Tuning a nanobody against a fungal Knr4/Smi1-like protein

Our target is a Knr4/Smi1-like domain-containing protein from Aspergillaceae: MSYIPPGWSEERLRTATVDDLRQVPEECLHDIDDEILENVEARKVVCQAQHNEHYRLERERRGLPPAPPKPLFEEPVDAVVQVVERAGFDDFGFIIFRAEYSDEERWDTWQEQFLKRLDDSLAQASGGKRIEEKLLTPIFDDSDLHGATLEQIQEAFETYNENEGVPPGLYVGWCVVVDKAAMESLLNPVEGEEPWVIAMDLSFDHTSEVPEGEYPGYIRVAVDSVIPEFYPFVTIMTPPELWASANPIWKSAY

Our starting nanobody, numbered sequentially like the target, is: QVQLQESGGGLVQAGGSLRLSCAASGRTLSLNSMGWFRQAPGKEREFVAAVNVLSGKTYNADSVKGRFTISRDNAKNTVSLQMNSLKPEDTAVYYCAATRLSPRRLDGLGYWGQGTQVTVSS

Structure prediction before any mutation:
Amino acid sequence: MSYIPPGWSEERLRTATVDDLRQVPEECLHDIDDEILENVEARKVVCQAQHNEHYRLERERRGLPPAPPKPLFEEPVDAVVQVVERAGFDDFGFIIFRAEYSDEERWDTWQEQFLKRLDDSLAQASGGKRIEEKLLTPIFDDSDLHGATLEQIQEAFETYNENEGVPPGLYVGWCVVVDKAAMESLLNPVEGEEPWVIAMDLSFDHTSEVPEGEYPGYIRVAVDSVIPEFYPFVTIMTPPELWASANPIWKSAY
Amino acid sequence: QVQLQESGGGLVQAGGSLRLSCAASGRTLSLNSMGWFRQAPGKEREFVAAVNVLSGKTYNADSVKGRFTISRDNAKNTVSLQMNSLKPEDTAVYYCAATRLSPRRLDGLGYWGQGTQVTVSS
């Protein structure tokens, strides 16, 4: 006879996920019959709980002091942390192309505010502090790019990547572009509008004219979303899918 | 987490040349700019020249334009300053600096070397 958590039905237990089992007191999990569970990952949690209890009892029988059990659950972490840690990246982020060179003081002010927002948004992500020191947003600063087209920026990126190479965690499929309008969105914000930067699709043909209403090869992304949201989702969603989920500034895939 | 080591200073006659070098170690991709500042006795520290780590684009102060050339060696994470046509007014302590921001702004956000003396005699 399996233990059934107070207020649960047999059906709820049979279909329980790992997240459902987080609601059960940990000291009760070993009394659940793992064979009743349909979800494979939930079954593994209960099996581990049973093993932890057997180990505890054996230590007690031998007169040994208690030892900490193997954890049953990992802390949930946000997608950016999962991507970086699973891939084993030493550095992660985006290369930034500066496209506005008329005022160095405004640029310095923008950059300070932008970097602070990136750091803050990552720190607020669940598990984000574990990867803070890996965040890298190097800036390609070349005044010949003042007012550059996306085609010209794509050429500069390709030349840089060919000559220097880009670390794996700084994707070669996307870069960030900062033009005058992007700077102004942060420095002179309009009430109700998120500050943004341009995420540029580096695999897009920027020499073509784009029909109205179609994916233009770039997305305006909210500054606070660049690292915790946009970075992980470029590995999951196609560029048109990412673009279609903007409104009109991309904040989240959901 | 970046360390900077200067070399190449010394004494030179007016009209002569010197080459300063600065080696960076540690997490150097976190830097956007590397460059040189100088401080003459009794004067404020002033910008001399800088290079963007990614683009290789260089920037020079007006006072040294045409005489000093900054360059970057990617393989060794080093930046060099070739100083030609030296004048007595170029006499100063030259500091290597690196920053995540514009090299002309050092509001406590940069890394500094210990400095190397350049003395130009008449």

Every structure and binding outcome we discuss comes from computation, not measurement.

We begin with Arg27His, Asn52Gly, Leu54Pro and Arg104Ser, which together give a large predicted loss against the starting design, our reference. In the reference, Arg27 and Arg104 form salt bridges with target Asp91 and Glu104. In CDR2, Asn52 hydrogen-bonds to the target backbone at Ile139 and Asp141, and Leu54 rests against target Pro138, Phe140 and Tyr160. The mutant cannot be placed reliably, perhaps because so many anchors change at once.

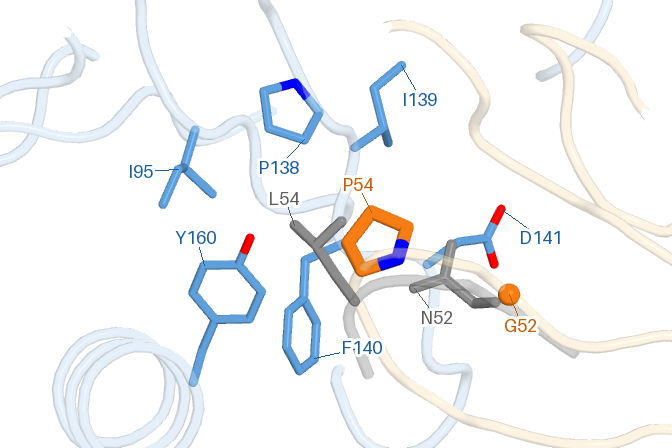
Leu54Pro and Asn52Gly near target Pro138 to Asp141 and Tyr160, with old side chains gray, new ones orange and target residues blue. In every panel, a dashed line is a polar contact in that particular model; the text follows the consensus of the predictions, so the two can differ.

Next come Asn52Glu and Arg105Phe, and predicted binding is greatly reduced. Again the binding position is uncertain. Glutamate would bring a negative charge toward target Asp141, while phenylalanine cannot keep the salt bridge from CDR3 to target Asp108.

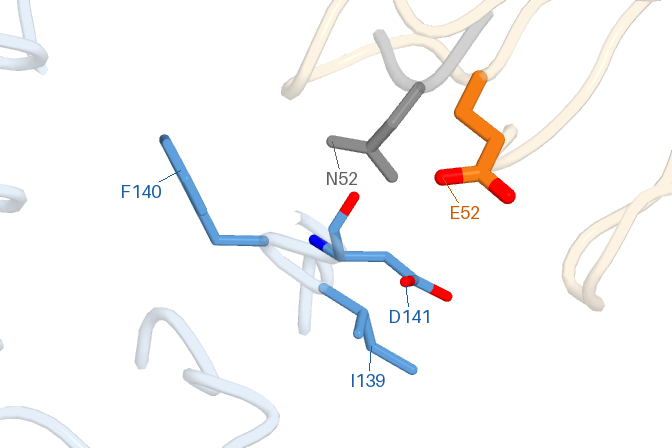
Asn52Glu beside target Ile139, Phe140 and Asp141.

The mutant with Ser30Ala, Asn52Asp and Tyr59Arg is expected to be a weaker binder. Position 30 only grazes target Leu136 either way. Asp52 gives up asparagine's backbone hydrogen bonds and sits near target Asp141, while Arg59 loses tyrosine's bond to that aspartate and approaches target Arg98. Both put like charges together, a plausible source of the loss.

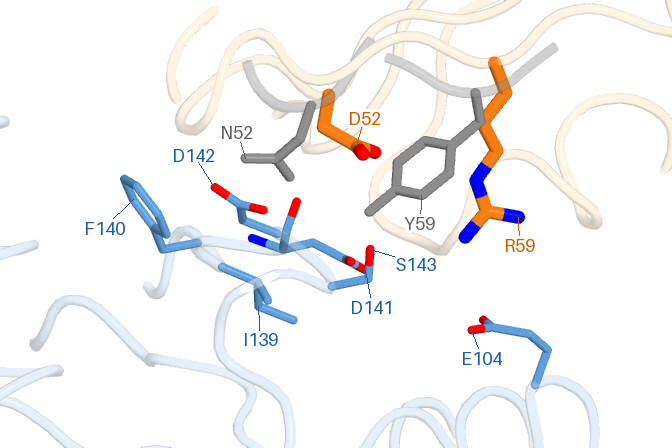
Asn52Asp and Tyr59Arg near target Glu104 and Ile139 to Ser143.

Ser55Lys with Tyr59Lys is predicted to destabilize the complex severely. In the reference, Ser55 lies against target Phe140 and hydrogen-bonds to the backbone of Asp141, which Tyr59 also engages. No dependable arrangement emerges for the mutant. Lysine might seem suited to an acidic loop, but it may be a poor substitute for these closely fitted hydroxyl groups.

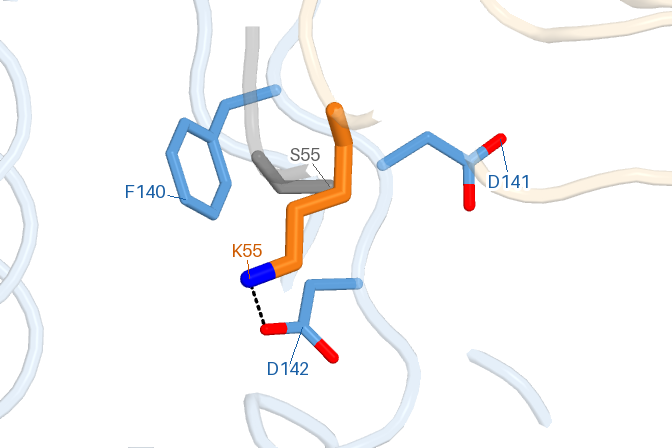
Ser55Lys beside target Phe140, Asp141 and Asp142.

Now take Arg105Asn and Leu109Asn in CDR3, a pair predicted to be beneficial. Asn105 still touches target Asp108, without the salt bridge, and position 109 loses its faint contact with target Glu112. The new interactions appear elsewhere: binder Arg100 meets target Leu115 and pairs with Asp119, and binder Asn32 bonds to the backbone of target Thr137. The loops may be settling more favorably. This mutant becomes the reference.

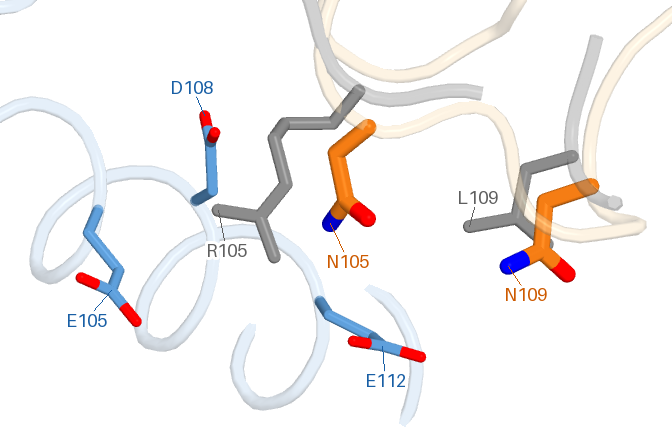
Arg105Asn and Leu109Asn near target Glu105, Asp108 and Glu112.

With Arg27His and Ser30Thr in CDR1, predicted binding is reduced. Arg27 both pairs with target Asp91 and bonds to the backbone of Glu133 and Lys134. Histidine, shorter and mostly uncharged, makes no lasting contact, and the recent Asn32 and Arg100 interactions disappear too. Since Thr30 skims target Leu136 just as serine does, the missing arginine is the likelier cause.

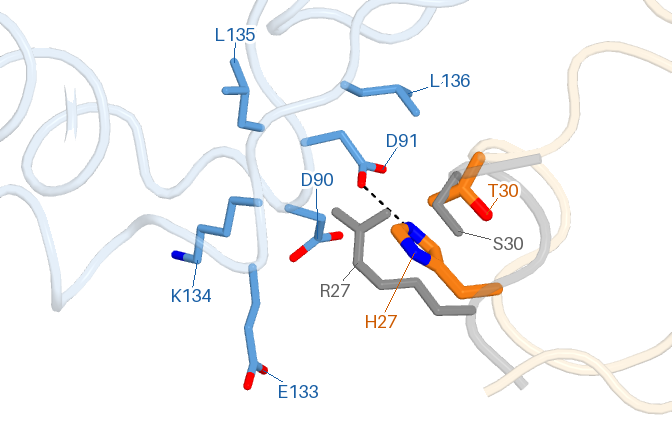
Arg27His and Ser30Thr near target Asp91 and Glu133 to Leu136.

Combining Ser30Arg, Asn52Asp, Leu54Phe and Asn109Leu brings a large predicted loss. Arg30 finds the target backbone at Glu132 and Glu133, and Leu109 stays clear of the target. But Asp52 faces the like charge of target Asp141 and drops the bond to Ile139, while Phe54 loses leucine's contact with target Phe140. Binder Asn32 also lets go of target Thr137 and Pro138. The new bonds apparently cannot make up for this.

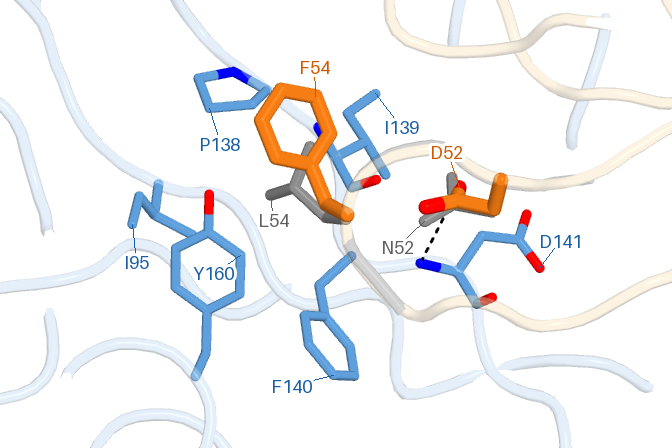
Leu54Phe and Asn52Asp near target Pro138 to Asp141 and Tyr160.

Ser30Asn, Ser55Asp and Leu101Met together are predicted to be strongly deleterious. Asn30 gains bonds to the target backbone at Leu135 and Thr137, and Met101 extends from target Gln111 to Glu112. However, Asp55 loses serine's hold on target Phe140 and Asp141, and binder Asn32 loses contacts along target Thr137 to Ile139. An acid beside this acidic loop is a reasonable suspect, though it is not tested alone.

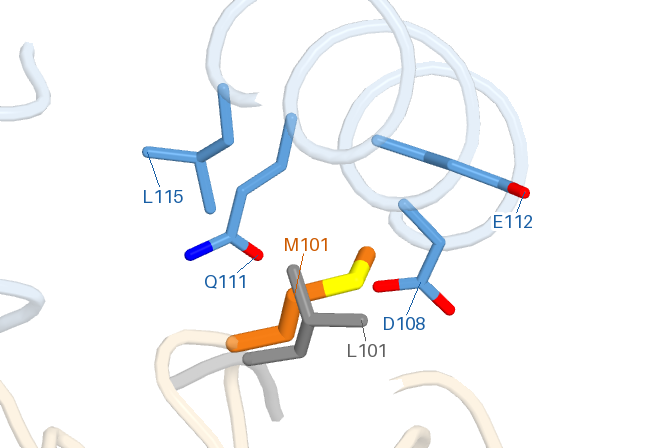
Leu101Met near target Asp108, Gln111, Glu112 and Leu115.

We turn to Lys57Ser, Asn105Arg and Gly110Ala, and predicted binding is improved. The restored Arg105 lies against target Asp108 and now forms its salt bridge with Glu112, which may explain the gain. Ser57 only brushes target Asp142, where lysine made fuller contact, and Ala110 has no regular partner. Binder Asn52 loses its backbone bond to target Asp141, and binder Leu101 leaves target Gln111. All three replacements enter the reference.

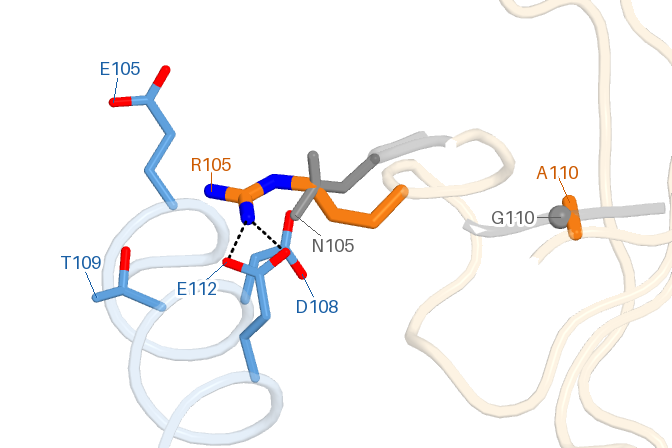
Asn105Arg and Gly110Ala near target Glu105, Asp108, Thr109 and Glu112.

Thr28Val with Val53Trp gives a predicted loss. Neither position holds the target, before or after. Elsewhere, binder Asn32 and Arg100 lose contacts with target Pro138 and Thr137, while binder Asn52, Ser57 and Leu101 gain others. The contacts offer no clear explanation.

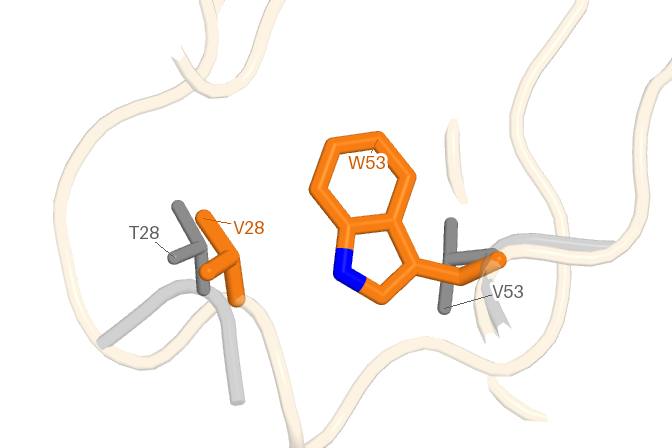
Thr28Val and Val53Trp, with no target residue close enough to draw.

The mutant carrying Asn52Asp and Leu54Ile is expected to be a much weaker binder. Ile54 keeps leucine's hydrophobic partners and adds target Ile139. Asp52, though, loses the backbone bond to Ile139 and again confronts target Asp141, while binder Asn32 and Arg100 release target Thr137. All three Asp52 mutants show this like-charge pairing, so repulsion is a consistent reading.

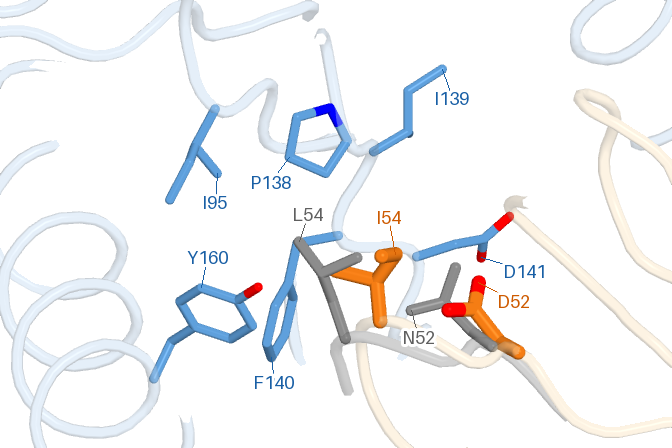
Leu54Ile and Asn52Asp near target Pro138 to Asp141 and Tyr160.

Thr28Val, Leu31Val, Arg105Lys and Gly108Val are together predicted to stabilize the complex. None of these three positions that become valine contacts the target consistently, and Lys105 stays against target Asp108 without the Glu112 salt bridge. Meanwhile, binder Asn52 regains its backbone bond to target Asp141, and framework Arg72 pairs with target Glu164. The effect may be indirect, through loop shape, and no single replacement can claim it. We adopt this mutant as the reference.

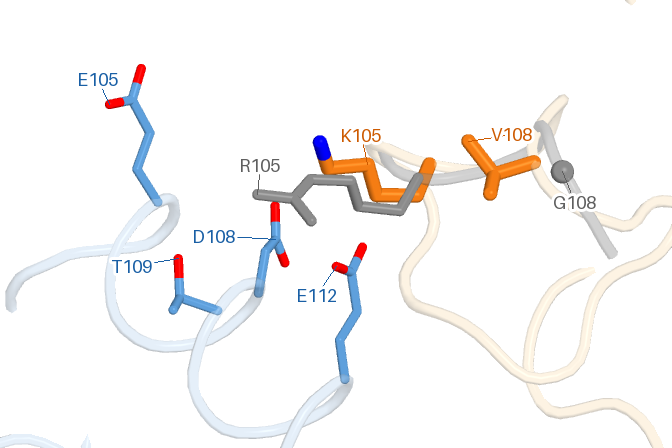
Arg105Lys and Gly108Val near target Glu105, Asp108, Thr109 and Glu112.

For Leu29Phe, Ser55Arg and Ser57Gly, predicted binding is sharply reduced. In the reference, Leu29 nestles against target Leu136 and Pro167, and both serines bond to the backbone of target Asp141. The mutant has no trustworthy placement, so we can only infer that bulkier groups at 29 and 55, or the missing hydroxyl at 57, disturb the fit.

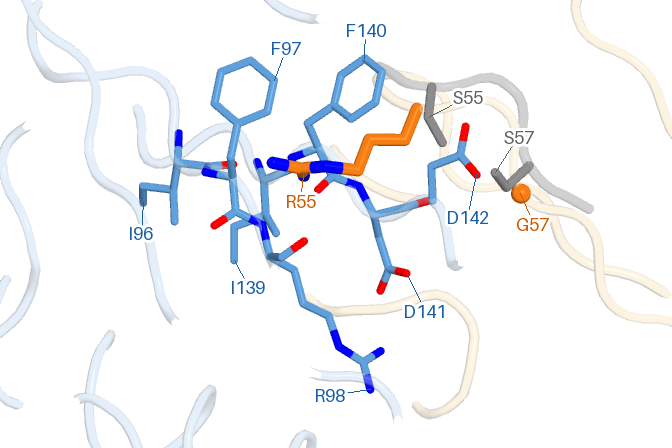
Ser55Arg and Ser57Gly, laid onto the earlier design's pose, near target Arg98 and Ile139 to Asp142.

Asn52Ala with Arg100Leu is predicted to be deleterious. Ala52 touches target Asp141 but has no amide for hydrogen bonding. Leu100 keeps the main-chain bond to target Gln111 and the contact with Leu115, yet loses arginine's links to Asp119 and Thr137. Although binder Lys105 gains salt bridges to target Glu105 and Asp108, the lost polar interactions seem to matter more.

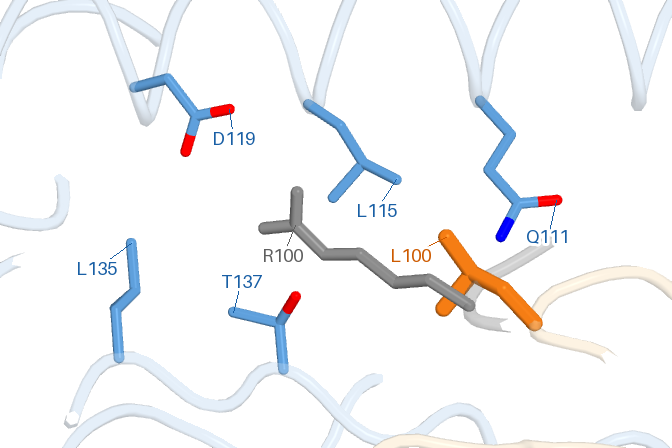
Arg100Leu among target Gln111, Leu115, Asp119 and Thr137.

Arg27Ser, Asn52Tyr and Leu54Tyr yield what is expected to be a weaker binder. Ser27 makes none of arginine's contacts. Tyr52 bonds to target Trp107 and Asp141 in place of asparagine's backbone bonds, and binder Tyr59 loses its own bond to Asp141. Tyr54 keeps target Pro138 and Tyr160 but, like phenylalanine earlier, misses Phe140, suggesting that a ring fits this patch less well.

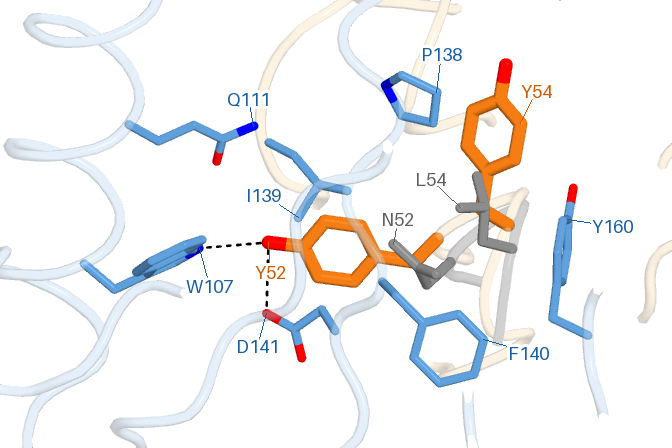
Leu54Tyr and Asn52Tyr near target Trp107, Pro138 to Asp141 and Tyr160.

With Asn52Arg, Ser57Asn and Leu101Phe, we see a large predicted loss. Arg52 trades backbone bonds for salt bridges with target Glu104 and Asp141, but also nears target Arg98. Asn57 loses serine's backbone bond, while Phe101 adds target Gln111 to its Glu112 contact. The nanobody shifts, and binder Asn32 and Tyr59 lose contacts, so the new charge pairs may come at the expense of overall fit.

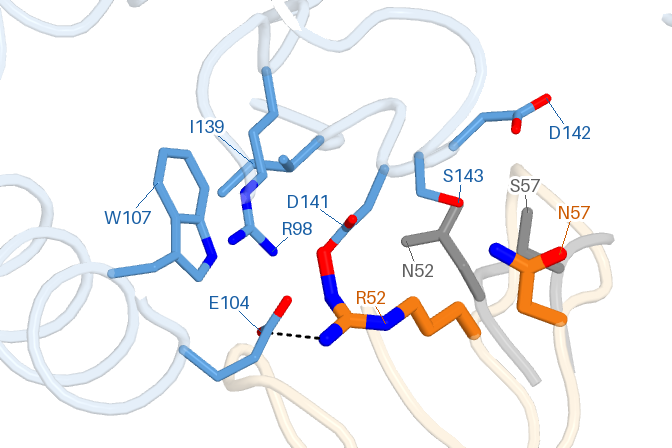
Asn52Arg and Ser57Asn near target Arg98, Glu104 and Asp141.

The best design therefore carries Thr28Val, Leu31Val, Lys57Ser, Arg105Lys, Gly108Val, Leu109Asn and Gly110Ala. It has a confidently modelled interface and a large predicted gain over the start.

Its sequence is: QVQLQESGGGLVQAGGSLRLSCAASGRVLSVNSMGWFRQAPGKEREFVAAVNVLSGSTYNADSVKGRFTISRDNAKNTVSLQMNSLKPEDTAVYYCAATRLSPRKLDVNAYWGQGTQVTVSS

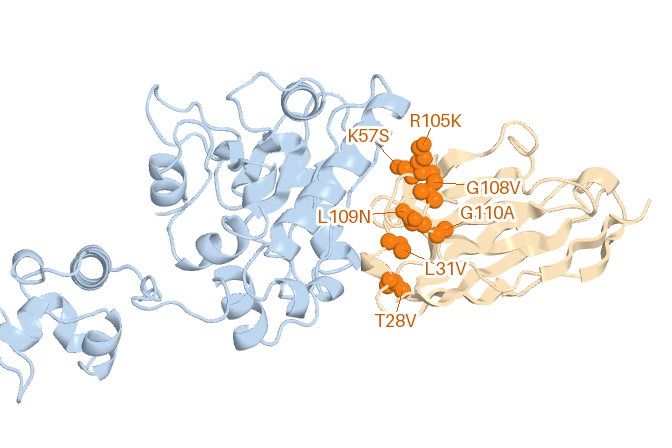
The whole final complex, with the target pale blue, the binder pale orange and side chains that differ from the start as orange spheres.

So what does this target want? The predictions favor compact, neutral hydrogen-bonding side chains along its loop from Thr137 to Asp141: asparagine at binder positions 32 and 52 and serine at 55 and 57, with Tyr59 alongside. They favor aliphatic side chains on its hydrophobic patches, with binder Leu29 against Leu136 and Pro167, and binder Leu54 against Pro138, Phe140 and Tyr160. Around these, binder arginines 27, 72, 100 and 104 reach target Asp91, Glu164, Asp119 and the Glu104 and Asp108 pair, respectively. Binder position 105 is more accommodating, with asparagine, arginine and lysine each appearing in a predicted gain.

The predictions disfavor charge of either sign at binder positions 52, 55 and 59, rings at 54, and giving up Arg27 or Arg100. Because replacements always come in groups, these preferences are inferences. Still, every predicted gain leaves Asn52, Leu54 and Ser55 in place and changes the residues around that core.